Substitutions in a minibinder against an Enterobacter AraC family regulator

The target is an AraC family transcriptional regulator from the Enterobacter cloacae complex, and the sequence used may represent a single domain. The site is mostly helical, with a hydrophobic patch bordered by basic side chains and polar loop residues.

Target sequence: MQIQAWIKANCASDISMQNLADMAGMSLRNFNRRFKNATDMSPLQYLLTARIELAMNMLQSTNLCIQEIANAVGYQDIAHFNRQFKHKTTVSPGDYRKTVRAKMFSA

Starting minibinder, 83 residues: MSIREEAEKVKREELVEFLSDLIESLDDEVEENNIDTKEIDDLLNELYQLGYIFYKTNNYDEDGIEIIIKKLEELRKLIKEAQ

Predicted structure:
């Protein structure tokens, strides 16, 4: 099973890492170790990254508000989304949107 | 320095990654020293699950953090005793 591709394709969903490990027939510890060996990231780090990358794309390509984007990428708590987004990108979602749109169409 | 003291120095927004990295680092130490006890294996499985739940629930309360820290301290102790 291509777990990386599945996590990326389903990152907005309520993913259970325990269920993925069970389906693979291994313990959660072994699942985490094998995933890390294959990707240099834990499954959680990979999920986090996938969610933030999806949010970045939606900030650039849509006019959805920040709350709607947070929900769409799998966060129910907008404060949690804002903290994770800023941690991963160093700017707020709103500032990111301004920056990428200014960069695309500056003139 | 204790795990609690290390965690207190970490920014709130970085705490999930700090605890997750620490779980992985201790698991690496277990593997490198060829430690294979059921008690350590059970504790590591529990820690991986708690780390994920902590992130998913946005649980930054002291009780959730305290549980993870106590289990990490127990793991570190068990690793030391096995060497």
């Amino acid at each position: 099973m291509q777990i990386q591709a599945w996590i990326k394709a389903n990152c907005a969903s309520d993913i259970s890492m325990q269920n993925l490990a069970d389906m693979a027939g291994m313990s959660l510890r072994n699942f985490n170790r094998r995933f890390k060996n294959a990707t240099d990231m834990s499954p959680l780090q990979y999920l986090l990254t996938a969610r933030i990358e999806l949010a970045m794309n939606m900030l650039q390509s849509t006019n959805l508000c920040i709350q709607e984007i947070a929900n769409a990428v799998g966060y129910q708590d907008i404060a949690h989304f804002n903290r994770q987004f800023k941690h991963k990108t160093t700017v707020s979602p709103g500032d990111y949107r301004k920056t990428v749109r200014a960069k695309m169409f500056s003139a | 320095m204790s795990i609690r003291e290390e965690a207190e120095k970490v920014k709130r927004e970085e705490l999930v990654e700090f605890l997750s990295d620490l779980i992985e680092s201790l698991d690496d130490e277990v593997e490198e020293n060829n430690i294979d006890t059921k008690e350590i294996d059970d504790l590591l499985n529990e820690l991986y699950q708690l780390g994920y739940i902590f992130y998913k629930t946005n649980n930054y309360d002291e009780d959730g953090i305290e549980i993870i820290i106590k289990k990490l301290e127990e793991l570190r102790k068990l690793i030391k005793e096995a060497q």

Every structure here is computed, and all binding outcomes are inferred from those structures without measurement. The binder faces the target mainly with its second and third helices. Each trial modifies the running best, initially the starting design, and is compared with it.

Trial 1 makes E24->Y + E31->G + Y60->F and is predicted to weaken binding. On binder helix 2, Y24 packs against target N32, K36 and S42 and hydrogen bonds to N32, but gives up the salt bridge to K36. G31 loses the glutamate's contacts with target R29 and R33, while loop position 60 contributes little in either form. The lost charge pairs may outweigh the new packing, even though binder D36 now pairs with target R29.

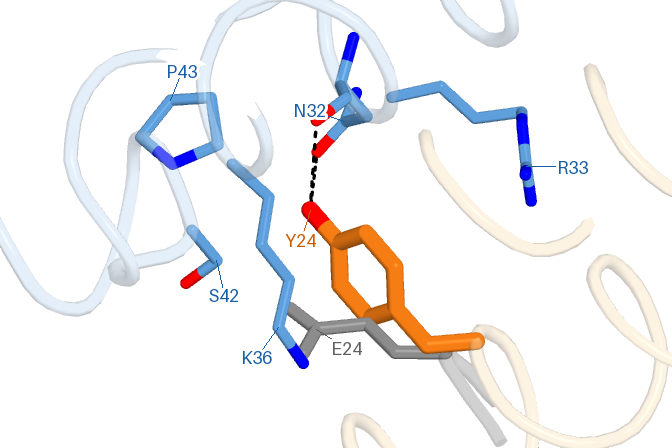
E24->Y beside target N32, K36 and S42, with the old side chain in gray, the new one in orange and target residues in blue. Here and below, any dashes link polar atoms that lie close in one sampled model; only those that persist from model to model count as bonds in the text.

In trial 2, V16->T + E17->L + D27->N is predicted to weaken binding greatly. All three lie on helix 2. Binder D27 forms salt bridges with target R29 and R33, whereas N27 offers only a hydrogen bond to R29, and binder D28 also loses its bridge to R33. L17 replaces a hydrogen bond to target H87 with packing, and position 16 is peripheral. Reduced charge pairing with the arginines is a plausible cause.

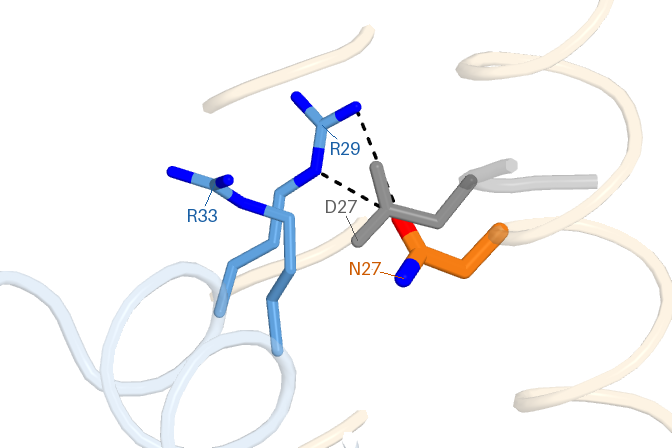
D27->N beside target R29 and R33.

Trial 3 combines E13->T + V30->H + Y48->H + Y60->E, a set predicted to weaken binding sharply. The variant cannot be placed reliably on the target, so its contacts are unknown. Of the replaced residues, only Y48 on helix 3 is well engaged, lying against target L28, R29 and N32. Its exchange for a smaller, more polar ring is a reasonable suspect, though not an isolated one.

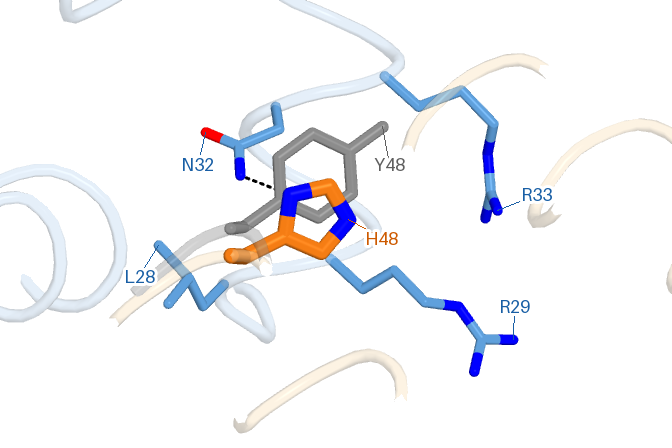
Y48->H with target L28, R29, N32 and R33.

The substitutions of trial 4, E31->D + Y52->L + N58->W, are predicted to weaken binding. On helix 3, Y52 contacts target I15, M17, L44 and L47 and hydrogen bonds to the I15 backbone, while leucine reaches only M17 and L28. The shorter D31 pairs with target R33 instead of R29, and loop residue W58 rests against target H80 and Q84 without the former hydrogen bonds to D77 and R83. Poorer coverage of the hydrophobic patch and lost polar contacts could both contribute.

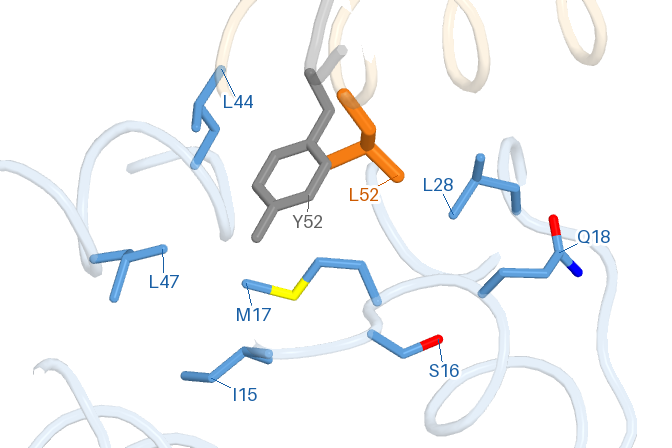
Y52->L with target I15, M17, L28, L44 and L47.

Trial 5 introduces S20->L + E24->D + Y55->F and is predicted to strengthen binding. On helix 2, L20 packs against target L44, which serine only grazes, and D24 preserves the salt bridge to target K36. On helix 3, F55 lies against target L44 and L47, giving up the tyrosine's contacts with L48 and H80 and its hydrogen bond to Y75. Better nonpolar packing around target L44 may offset the loss of this and other hydrogen bonds. All three substitutions are carried forward in the running best.

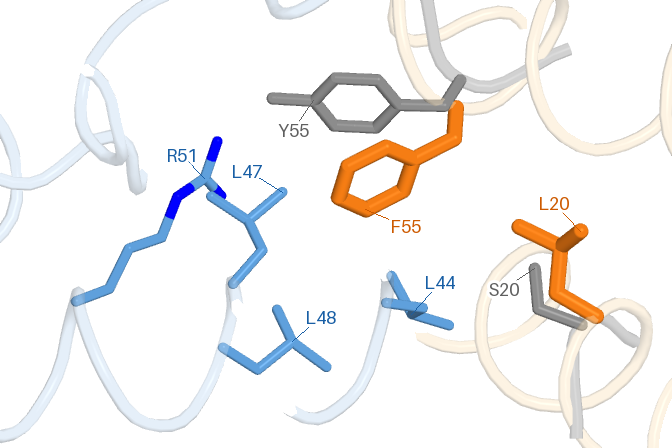
Y55->F and S20->L with target L44, L47, L48 and R51, the old binder overlaid on the new pose.

In trial 6, E13->A + K56->I + K70->E is predicted to weaken binding substantially. K56 on helix 3 lies against target loop residues D14 and S16, whereas isoleucine contacts target L44 instead. A13 removes a close approach of like charges with target D77, but also loses packing there, and binder K11, E14 and E17 each lose a packing contact. Position 70 on helix 4 makes no lasting contact. The cost may come from loosening two edges of the interface together.

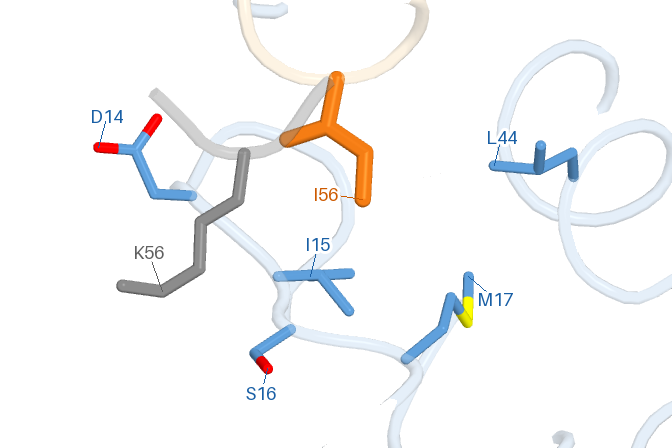
K56->I with target D14, S16 and L44.

Trial 7 makes L44->F + Q49->D + F55->E on helix 3, which is predicted to weaken binding greatly. Binder position 44 still packs against target R29, but D49 largely withdraws from target L28. E55 keeps contact with target L44 and hydrogen bonds to H80, yet loses L47. Placing a carboxylate beside these leucines probably carries a desolvation cost, and a new salt bridge from binder K56 to target D14 does not rescue the variant.

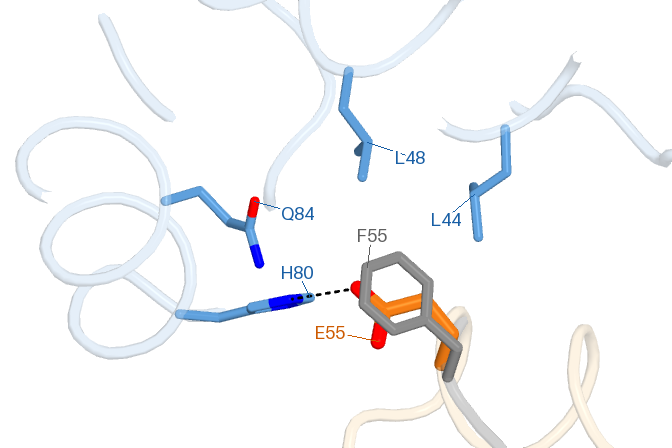
F55->E with target L44, L48, H80 and Q84, the old binder overlaid on the new pose.

For trial 8, the set E31->D + Y52->M + F55->Y is predicted to weaken binding markedly. No dependable bound arrangement emerges. In the running best, binder E31 pairs with target R29, Y52 contacts target M17, L28 and N32, and F55 covers target L44 and L47. Because the starting design accommodates Y55, suspicion falls more on the shortened acid and the missing ring at 52, both features shared with trial 4.

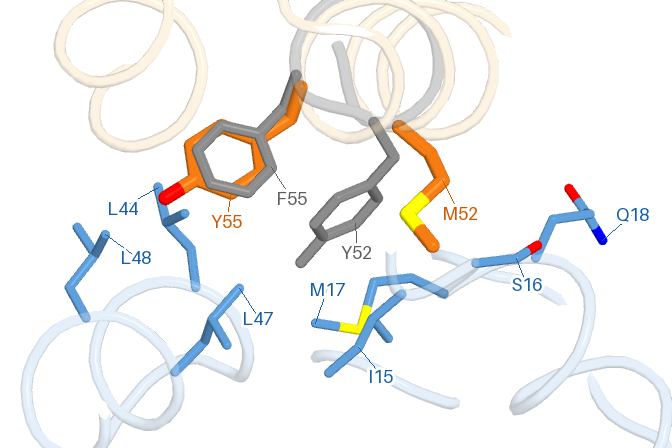
F55->Y and Y52->M with target M17, L44 and L47, the variant overlaid on the earlier design's pose.

Trial 9 tests E17->D + E31->S + N45->F, and together they are predicted to weaken binding severely. Binder E17 hydrogen bonds to target H80 and Q84, E31 pairs with target R29, and N45 on helix 3 hydrogen bonds to target S27 and the R29 backbone. Shorter side chains at 17 and 31 and a bulky nonpolar ring at 45 could disrupt all of these, but the variant's placement is too uncertain to tell.

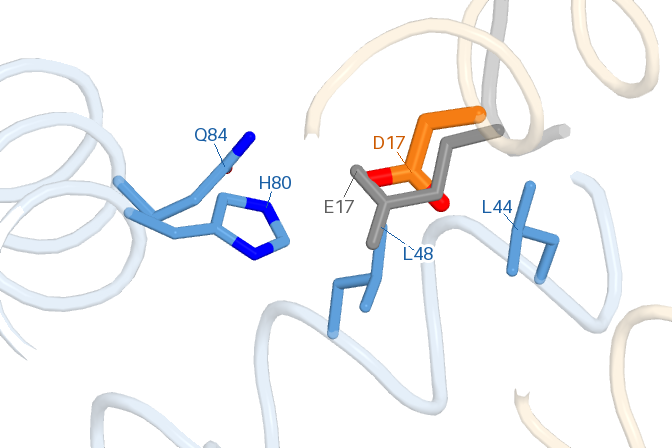
E17->D with target L48, H80 and Q84, the variant overlaid on the earlier design's pose.

In trial 10, E14->I + D27->W + K56->N is predicted to weaken binding greatly. The substitutions remove the helix 2 acids that pair with target R83 and R29, along with the lysine next to target D14. Lost charge complementarity is a likely explanation, although there is no reliable model of the new complex to check it against.

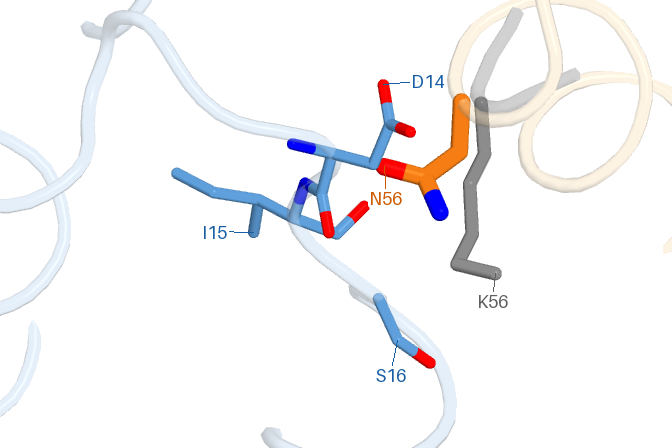
K56->N with target D14, I15 and S16, the variant overlaid on the earlier design's pose.

Trial 11 combines E14->D + V30->R + E31->D + N45->S and is predicted to weaken binding by a wide margin. The shortened acids at 14 and 31 lose their salt bridges to target R83 and R29, respectively, and R30 finds no stable partner. The binder shifts, with S45 contacting target L28 and N32 in place of S27 and R29. Since both acids keep their charge, the result suggests that reach matters too, though the shift complicates attribution.

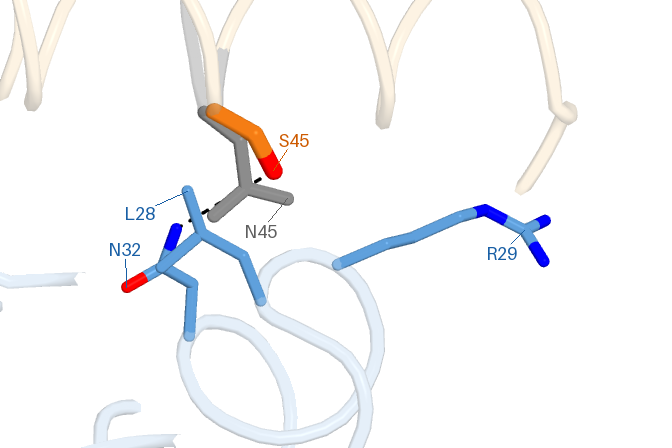
N45->S with target L28, R29 and N32, the old binder overlaid on the new pose.

The substitutions of trial 12, E13->G + D21->E + Y52->W + N58->R, are predicted to strengthen binding. W52 spans target M17, P43, L44 and L47, where tyrosine contacts M17, L28 and N32. Loop residue R58 gains a salt bridge to target D14 and a hydrogen bond to the G74 backbone, despite approaching the positive target R51. G13 removes the acid near target D77, while E21 loses a hydrogen bond to target Q45. Binder D24 and Y48 also gain hydrogen bonds to target N32. Broader hydrophobic coverage, the loop contacts and reduced repulsion may each help, and all four substitutions enter the running best.

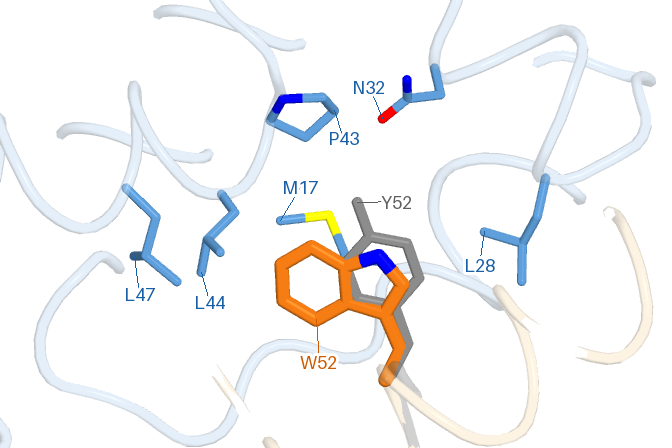
Y52->W with target M17, L28, N32, P43, L44 and L47.

Trial 13 introduces E17->L + D24->Y + D41->E, a combination predicted to weaken binding. L17 loses the hydrogen bonds to target H80 and Q84. Y24 packs against target N32, K36 and S42 without the salt bridge to K36, and E41 on helix 3 only brushes target R29, the aspartate's partner. The binder shifts, gaining a bridge from E21 to target K36 but losing that from E14 to target R83. As in trial 1, aromatic packing appears not to repay the lost polar contacts.

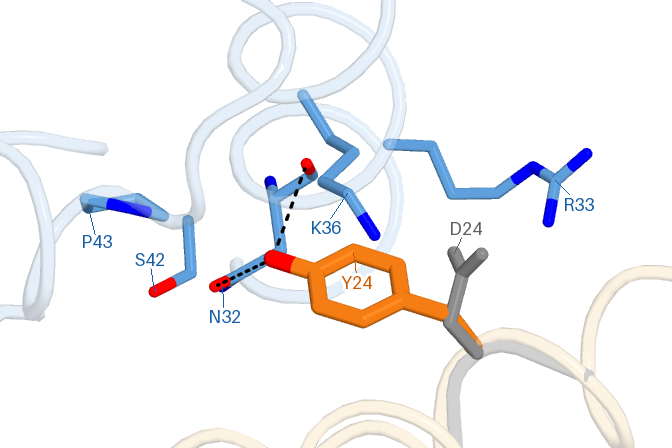
D24->Y with target N32, K36 and S42, the old binder overlaid on the new pose.

In trial 14, E17->L + D27->N + K56->Q is predicted to weaken binding. L17 packs against target L44 and L48 but cannot hydrogen bond to H80 or Q84, and N27 reduces the salt bridge with target R29 to a hydrogen bond. Q56 touches more of the target loop, from D14 to S16, without a positive charge. Neutralizing these positions seems to cost more than the added packing returns, consistent with trial 2.

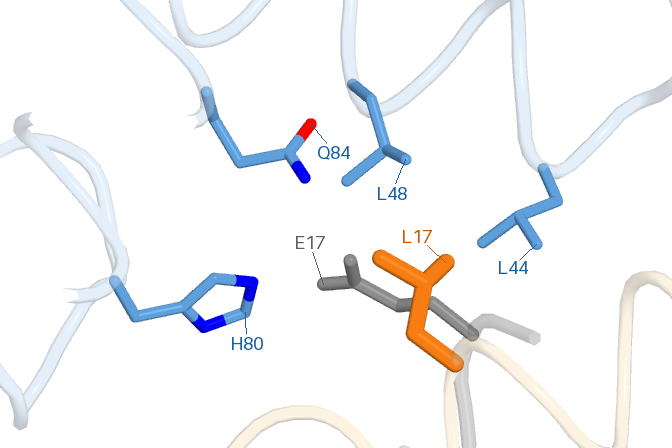
E17->L with target L44, L48, H80 and Q84.

Trial 15 makes E21->R + D41->Y + N45->V and is predicted to weaken binding sharply. The variant has no well-defined position on the target. Binder E21 makes little contact beforehand, whereas D41 pairs with target R29 and N45 hydrogen bonds to target S27 and the R29 backbone. Losing these polar partners may be responsible, and an added arginine could also be unfavorable near this basic surface.

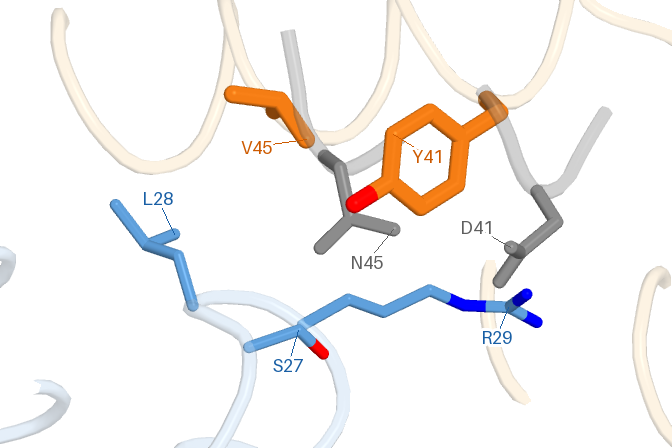
N45->V and D41->Y with target S27, L28 and R29.

For trial 16, L44->A + Y48->N + K56->R on helix 3 is predicted to weaken binding greatly. A44 still touches target R29, and R56 extends along target D14, I15 and S16. N48 keeps contact with target L28 and a hydrogen bond to N32, but loses the ring's packing against R29 and N32. Binder E31 also loses its bridge to target R29, and binder D24 and N45 lose hydrogen bonds. The larger side chains may therefore support the surrounding polar network.

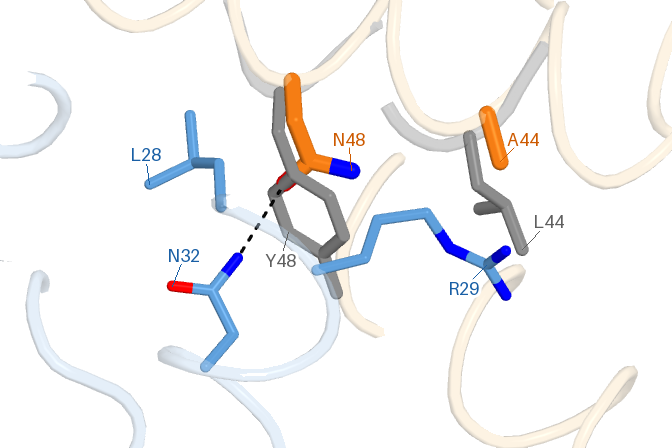
Y48->N and L44->A with target L28, R29 and N32.

The best design overall comes from trial 12 and carries E13->G + S20->L + D21->E + E24->D + Y52->W + Y55->F + N58->R. Together, these are predicted to strengthen binding greatly relative to the start, and the interface is modelled with confidence.

Final sequence: MSIREEAEKVKRGELVEFLLELIDSLDDEVEENNIDTKEIDDLLNELYQLGWIFFKTRNYDEDGIEIIIKKLEELRKLIKEAQ

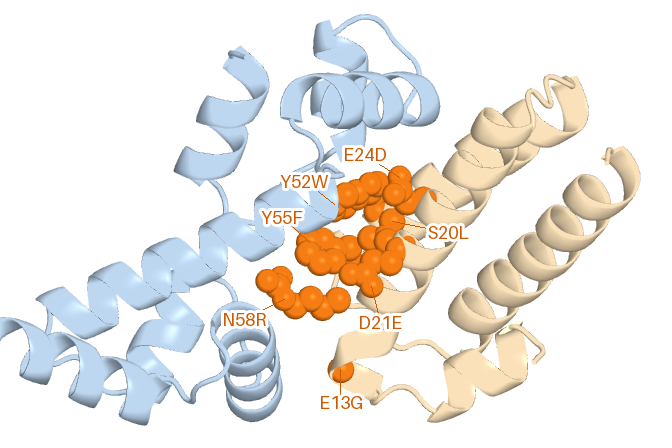
The whole final complex, with the target in pale blue, the binder in pale orange and side chains that differ from the start as orange spheres.

Because every trial changes several residues, preferences at single positions remain inferences. The predictions favor a nonpolar center in which binder L20, W52 and F55 cover target M17, P43, L44 and L47, with binder Y48 lying against target L28, R29 and N32. Around it, they favor binder acids of suitable reach: E14 for target R83, E17 for target H80 and Q84, D24 and D28 for target K36, and D27, E31 and D41 for target R29, with E31 also reaching R33. They also favor a hydrogen-bonding amide at binder position 45 and basic side chains at 56 and 58 beside target D14. They disfavor combinations that neutralize the paired acids, shorten the glutamates at 14, 17 or 31, shrink or remove the rings at 48 and 52, put a negative charge at 55, or replace N45 with a nonpolar residue.